Scientist: The target is DNA phosphorothioation-associated protein 4, from Streptomycetaceae: MTTEIAPPGELRVRRPKDKELLIQQLLVENDGIFSSMAEVLLFAAALGWSRGNDGKVPLDKYGEPIRFDVFKKMPTADAFIEALAVMVSPGDTEILSDSRALDRIRIFEEYANGGLAILQGELNTSRSPVAEILIDLVRDACVADRDRTSKVPSDIRKMIRPRPDWS

The starting design is an 84-residue minibinder: MKKILEKLKKVFGGDVDATYFVADILAEQLEKIIRKASKSKNEKLKKIAERAKKIKKEYEELFHELGGIRELIEEFLEEEKKKK

Co-folded model of the target and the binder:
């Protein structure tokens, strides 16, 4: 099987098959919080990124894919997917070209799968309400992200101006 | 100025943008949780909403710090382009 590049108008984001029930349970039509499957995947990928290597898990099988256009209508999502691709592809000067869009999507899928695995694990082991589990996972991500940023030297950090209403 | 840019490149490489967008995405999701839990008459859910507000505020502080770092990097990169 050779490398195939999907036509630009038919790019799709795959959903991990073994996470389909989890994704459905998180939607507002099933008394969850998320308004769409794309929102679930975006949240999961952000969560996976914050966990580093543990938050990036290759897909095995996948269910019905989502048109990439759905994610592109979410400006933060498109920029995030590009940022992920740059980070995991050091030295690849073409990773942001139009012909590489599928490669970027595949990276995003792995972070989404990793984040869904983390969320599934917490739901399987906790007696807490889903909202509290999500809040705790976001707090853990904040701690990890803050640790990542703590490497900024203090002299540089002092140059970052606070907002005027923070004094 | 060149010294500051080199320090930033050493510490962050290229992951500042990804971390910045992660903070935005996750903080927005906390806002949705707060809205849903705040509509409840259940005292336990109201306490969950208050906890979510505190965590959202912590993430907003990180988000603003990352934004400042991004602006600093963009300013230095733009100045380097003009020197070429």
């Amino acid at each position: 099987m050779t490398t195939e590049i999907a036509p630009p108008g038919e790019l799709r984001v795959r959903r991990p098959k073994d996470k389909e029930l989890l994704i459905q349970q998180l939607l507002v039509e099933n008394d969850g919080i998320f308004s769409s499957m794309a929102e679930v995947l975006l949240f999961a990928a952000a969560l996976g990124w914050s966990r580093g290597n543990d938050g990036k898990v290759p897909l095995d099988k996948y269910g019905e894919p989502i048109r990439f256009d759905v994610f592109k209508k979410m400006p933060t999502a498109d920029a995030f997917i590009e940022a992920l691709a740059v980070m995991v592809s050091p030295g690849d000067t073409e990773i942001l070209s139009d012909s590489r869009a599928l490669d970027r999507i595949r990276i995003f899928e792995e972070y989404a799968n990793g984040g869904l695995a983390i969320l599934q694990g917490e739901l399987n082991t906790s007696r807490s309400p889903v909202a509290e589990i999500l809040i705790d996972l976001v707090r853990d991500a904040c701690v990890a992200d803050r640790d990542r940023t703590s490497k900024v030297p203090s002299d540089i950090r002092k140059m970052i101006r606070p907002r005027p209403d923070w004094s | 100025m060149k010294k500051i840019l080199e320090k930033l490149k050493k510490v962050f490489g290229g992951d500042v943008d990804a971390t910045y967008f992660v903070a935005d995405i996750l903080a927005e999701q906390l806002e949705k949780i707060i809205r849903k839990a705040s509509k409840s008459k259940n005292e336990k859910l109201k306490k969950i909403a208050e906890r979510a507000k505190k965590i959202k505020k912590e993430y907003e502080e990180l988000f603003h710090e990352l934004g400042g770092i991004r602006e600093l990097i963009e300013e230095f990169l733009e100045e380097e382009k003009k020197k070429k």

Where do they meet?

Colleague: The binder's second helix lies along a largely hydrophobic surface that includes target Phe43, Trp49, Phe80 and Val138. Its third helix runs past target Arg139 and Arg146, and its first meets target Val152 and Ile156. All structures and binding effects here are computed, not measured, and may be mistaken.

Scientist: What happens with Q29E, I55E and I69T together?

Colleague: That mutant is predicted to destabilize the complex greatly. Binder Gln29 originally rests against target Phe34 and Phe43, Ile55 against target Arg139, and Ile69 against target Ile160. The mutant has no reliable placement. Burying charge beside aromatic rings may be costly, but no single replacement can be blamed.

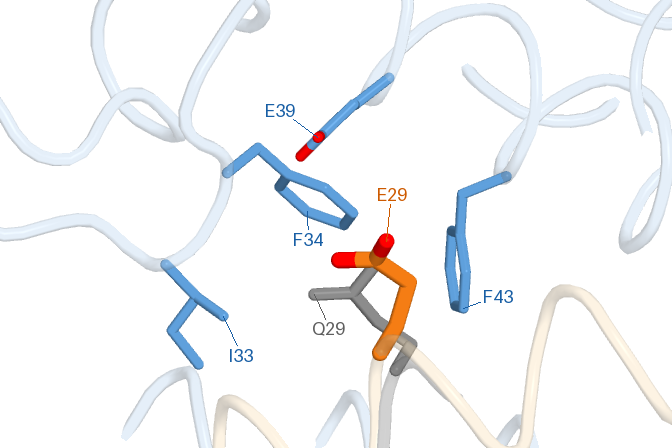
Q29E is shown near target Phe34 and Phe43, with the old side chain gray, the new one orange and target residues blue. Each close-up shows one of several predicted models, with close polar atoms joined by dashes; the description keeps to bonds found in a majority of the models.

Scientist: And Y59E, in the third helix?

Colleague: It is predicted to destabilize the complex severely. Binder Tyr59 contacts target Val138 and Cys142 and hydrogen-bonds to the Cys142 backbone and to target Asp145. Glutamate keeps only the packing against Cys142, so the lost ring, lost hydrogen bonds or new charge could be responsible.

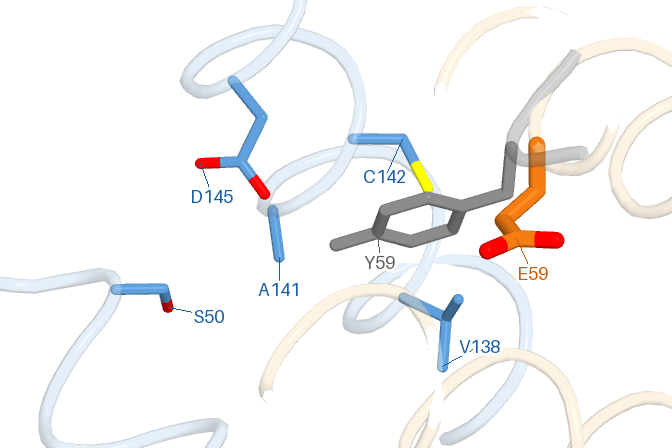
Y59E is shown with target Val138, Cys142 and Asp145.

Scientist: What about Y59F?

Colleague: Predicted stability is about unchanged, so the start remains the running best. Phenylalanine gives up the hydrogen bonds but lies against target Arg139, Cys142, Val143 and Arg146. Taken with the glutamate result, this suggests that the ring matters more than its hydroxyl.

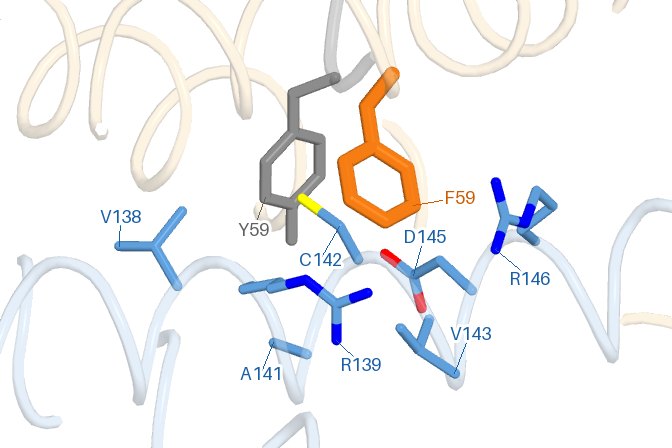
Y59F is shown with target Arg139, Cys142, Val143 and Arg146.

Scientist: How do V11Y, I48N and I69M fare?

Colleague: Together they are predicted to destabilize the complex greatly. Binder Val11 normally meets target Lys151 and Val152, Ile48 meets target Glu132, and Ile69 meets target Ile160. Tyrosine may be too bulky, but without a dependable model of the mutant complex that is a guess.

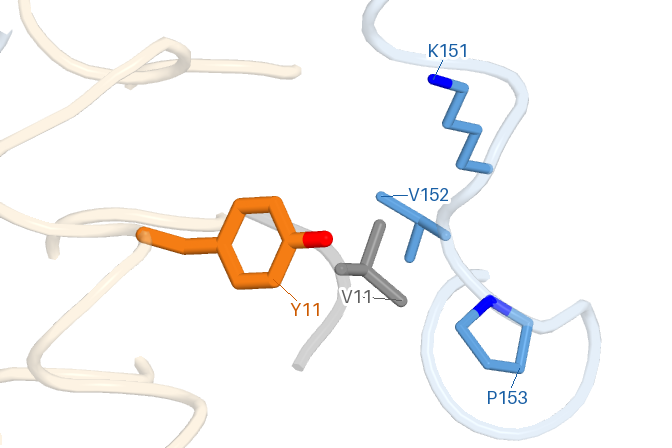
V11Y is overlaid on the earlier design's pose beside target Lys151, Val152 and Pro153.

Scientist: What does I73F do?

Colleague: It is predicted to stabilize the complex, and this mutant becomes the running best. Neither side chain at this third-helix position touches the target consistently, though binder Tyr59 gains contact with target Ala141. The effect may be indirect; the contacts don't settle it.

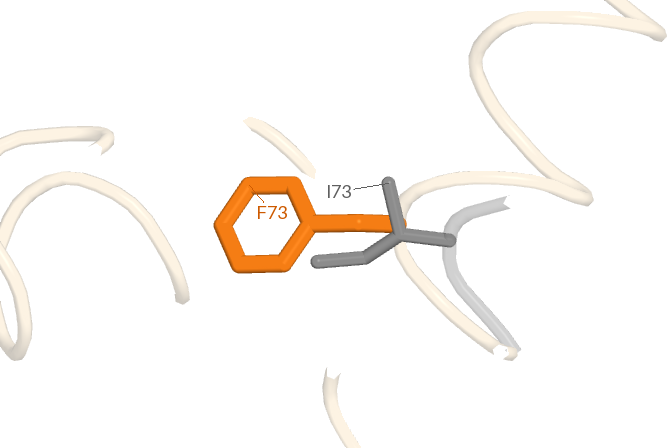
I73F is shown with no target residue close enough to draw.

Scientist: With Phe73 in place, what about K36Q?

Colleague: This replacement is predicted to destabilize the complex. Binder Lys36, in the second helix, hydrogen-bonds to the backbone of target Gly32 and leans on target Ile33. Glutamine only grazes that loop, perhaps because it lacks lysine's reach.

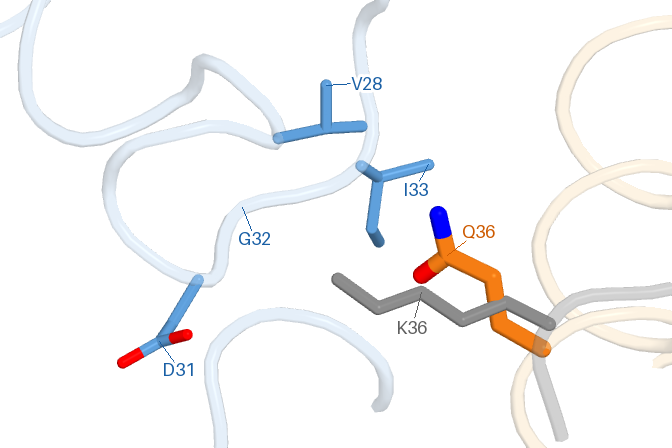
K36Q is shown with target Val28, Gly32 and Ile33.

Scientist: Suppose I33Y, A52I and E58Q come together?

Colleague: They are predicted to destabilize the complex sharply. In the running best, binder Ile33 nestles against target Ile33, Leu134 and Ile135, binder Ala52 also meets Ile135, and binder Glu58 has a backbone hydrogen bond with target Arg146. No convincing arrangement emerges for the mutant. Crowding around target Ile135 is one possible cause.

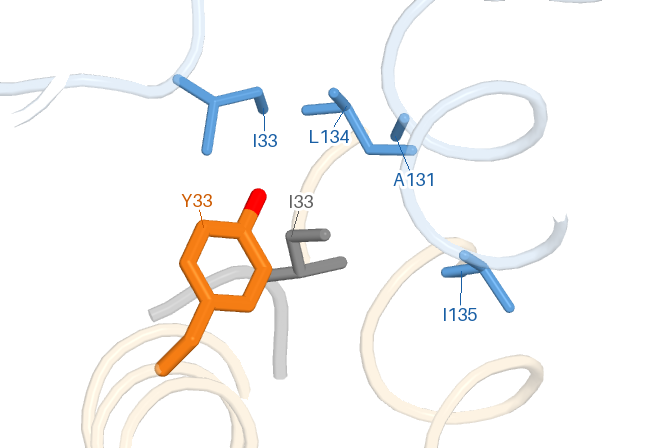
I33Y is overlaid on the earlier design's pose near target Ile33, Leu134 and Ile135.

Scientist: And E65Q?

Colleague: That is predicted to destabilize the complex. Binder Glu65, in the third helix, touches target Thr149 and forms a salt bridge with target Arg157. Neutral glutamine loses both and merely brushes target Ile160, while some first-helix packing also disappears. The negative charge probably helps hold this region together.

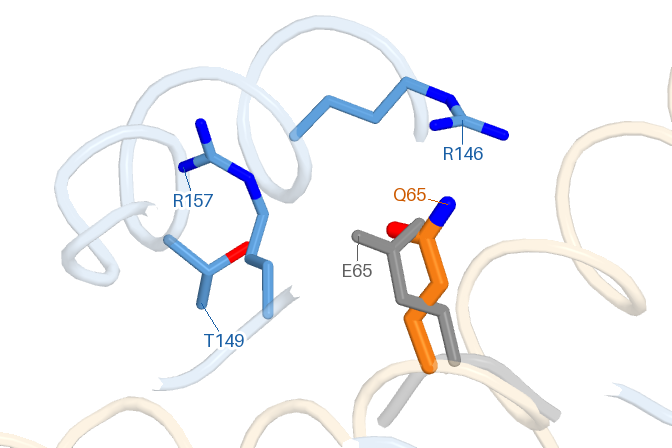
E65Q is shown with target Arg146, Thr149 and Arg157.

Scientist: What comes of F21T, in the second helix?

Colleague: It is predicted to destabilize the complex greatly. Binder Phe21 covers target Thr76, Ala79 and Phe80, and with threonine the binder's position becomes uncertain. A small polar side chain presumably cannot replace that broad hydrophobic face.

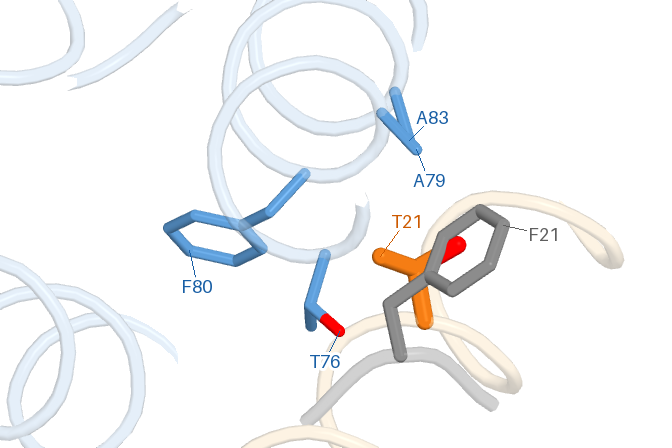
F21T is shown with target Thr76, Ala79, Phe80 and Ala83.

Scientist: What does I33Y do alone?

Colleague: By itself it is predicted to destabilize the complex severely, again leaving no reliable placement. The patch formed by target Ile33, Leu134 and Ile135 seems to suit a compact aliphatic side chain better than a large ring with a polar tip.

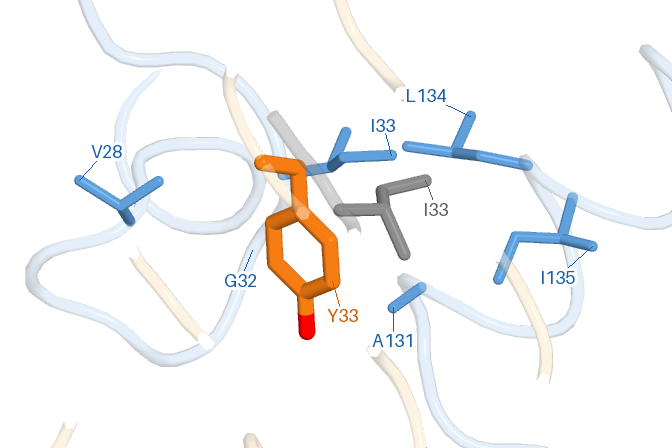
I33Y is shown with target Ile33, Ala131, Leu134 and Ile135.

Scientist: How about D24N?

Colleague: The replacement is predicted to destabilize the complex. Binder Asp24, in the second helix, hydrogen-bonds to target Thr76, whereas asparagine makes only glancing contact. Their sizes are similar, so the carboxylate may simply be the better acceptor.

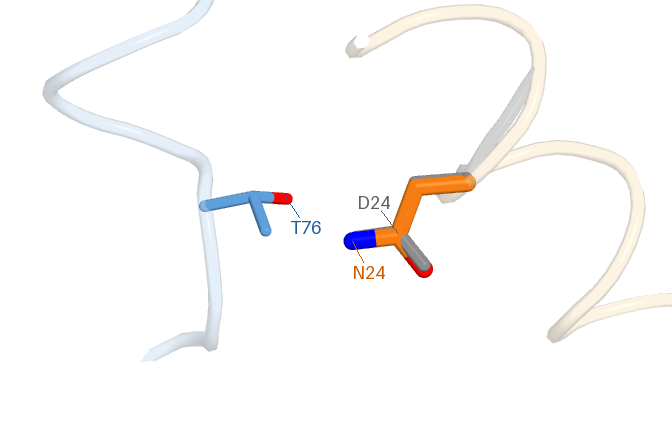
D24N is shown beside target Thr76.

Scientist: And V11L, L30K and I55L?

Colleague: This mutant is predicted to destabilize the complex greatly, and its bound arrangement is unclear. Binder Val11 ordinarily contacts target Lys151 and Val152, Leu30 sits on target Ile135 and Val138, and Ile55 lies along target Arg139. Lysine on a hydrophobic patch is a plausible cause, though it isn't isolated.

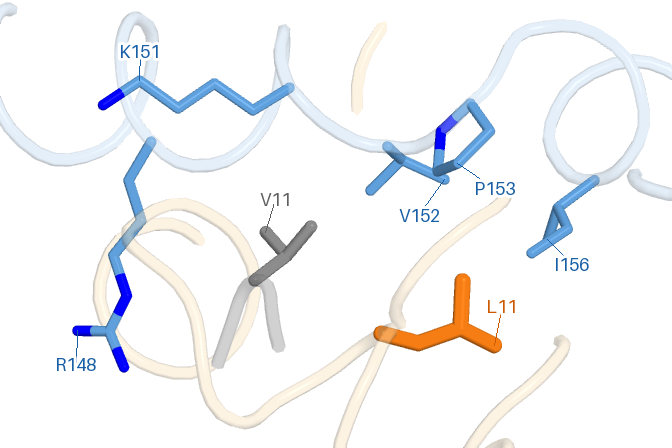
V11L is overlaid on the earlier design's pose near target Lys151, Val152 and Ile156.

Scientist: What about F12M, in the first helix?

Colleague: It is predicted to destabilize the complex. Binder Phe12 rests on target Thr149 and Val152, but methionine finds no lasting contact, and binder Ile4 loses target Ile156. The rigid ring may help seat this helix.

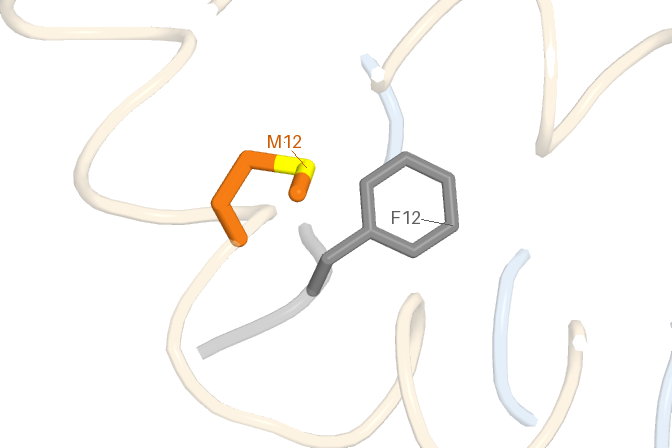
F12M is shown with the old binder laid onto the new pose and no target residue close enough to draw.

Scientist: What does E58Q do alone?

Colleague: It is predicted to destabilize the complex sharply, with no trustworthy placement. The backbone hydrogen bond between binder Glu58 and target Arg146 doesn't explain so large an effect. Attraction to nearby target Arg139 and Arg146 might contribute.

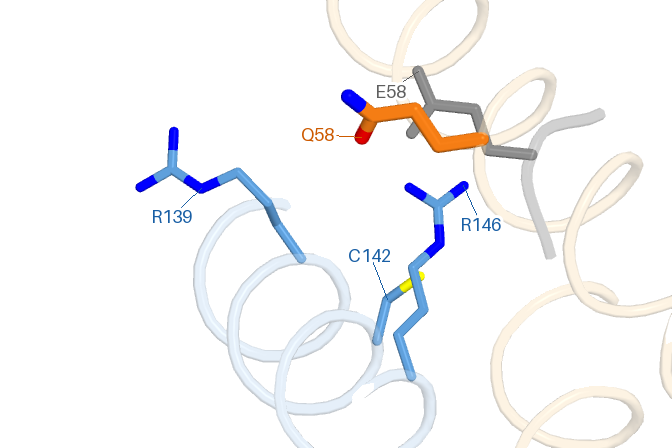
E58Q is shown with target Arg139, Cys142 and Arg146.

Scientist: And E6R?

Colleague: This one is predicted to stabilize the complex, and it joins I73F in the running best. Neither residue at this first-helix position keeps contact with the target. Elsewhere, binder Phe12 gains target Arg148 and binder Glu75 pairs with target Arg161, while binder Asp15 loses target Met87. Any benefit from the charge reversal appears indirect.

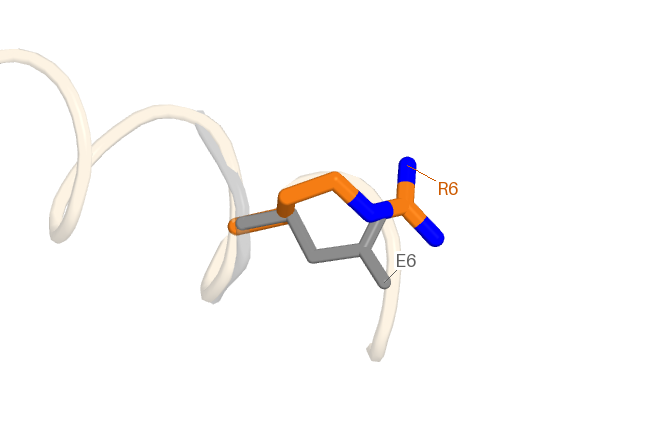
E6R is shown with no target residue near enough to draw.

Scientist: What happens with A18V, R51K and L62V?

Colleague: They are predicted to stabilize the complex, and all are carried forward. In the second helix, binder Ala18 touches only target Trp49, while valine also reaches target Phe80, Ala83, Leu84 and Met87. Binder Lys51 keeps arginine's salt bridges to target Glu132 and Asp136 and adds contact with target Ile135. Binder Val62 retains target Asp145 and Arg146 but loses Thr149. Filling the hydrophobic pocket is an attractive explanation, but the credit belongs to the set.

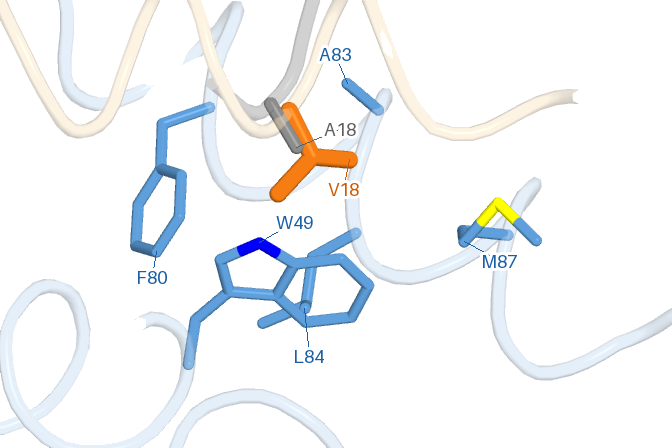
A18V is shown with target Trp49, Phe80, Ala83, Leu84 and Met87.

Scientist: From there, what about V62D?

Colleague: It is predicted to destabilize the complex greatly. Aspartate forms a salt bridge with target Arg146 but loses valine's contact with target Asp145, and the binder's first helix changes partners. Repulsion from Asp145 and lost hydrophobic packing may outweigh the new ion pair.

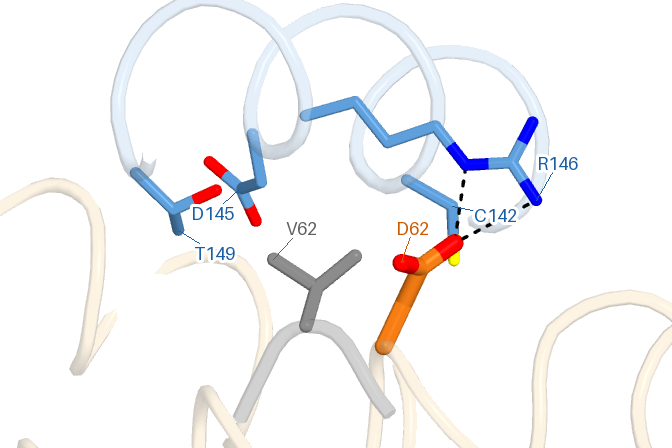
V62D is shown with target Asp145, Arg146 and Thr149.

Scientist: Which design comes out best overall?

Colleague: The one carrying E6R, A18V, R51K, L62V and I73F, which together are predicted to stabilize the complex greatly relative to the start: MKKILRKLKKVFGGDVDVTYFVADILAEQLEKIIRKASKSKNEKLKKIAEKAKKIKKEYEEVFHELGGIRELFEEFLEEEKKKK

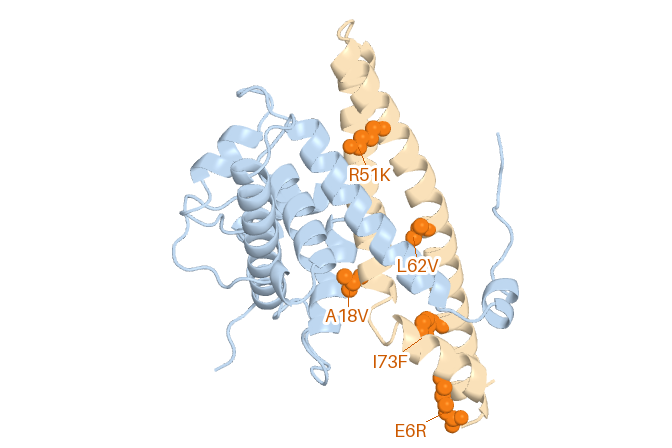
The whole final complex is shown with the target pale blue, the binder pale orange and side chains that differ from the start as orange spheres.

Scientist: So what does this target want from a binder?

Colleague: The predictions favor a hydrophobic face on the binder's second helix, with aromatic Phe21 and aliphatic Val18, Leu30 and Ile33, although positions 18 and 30 change only in combinations. On the flanking helices they favor Phe12, an aromatic ring at 59 and a nonpolar residue at 62. Around that core, they prefer binder Asp24, Glu58 and Glu65 to their amides, and Lys36 to glutamine. Binder Arg6 and Phe73 seem to help indirectly. They argue against shrinking position 21, putting tyrosine at 33, or placing acids at 59 or 62, even where a salt bridge can form.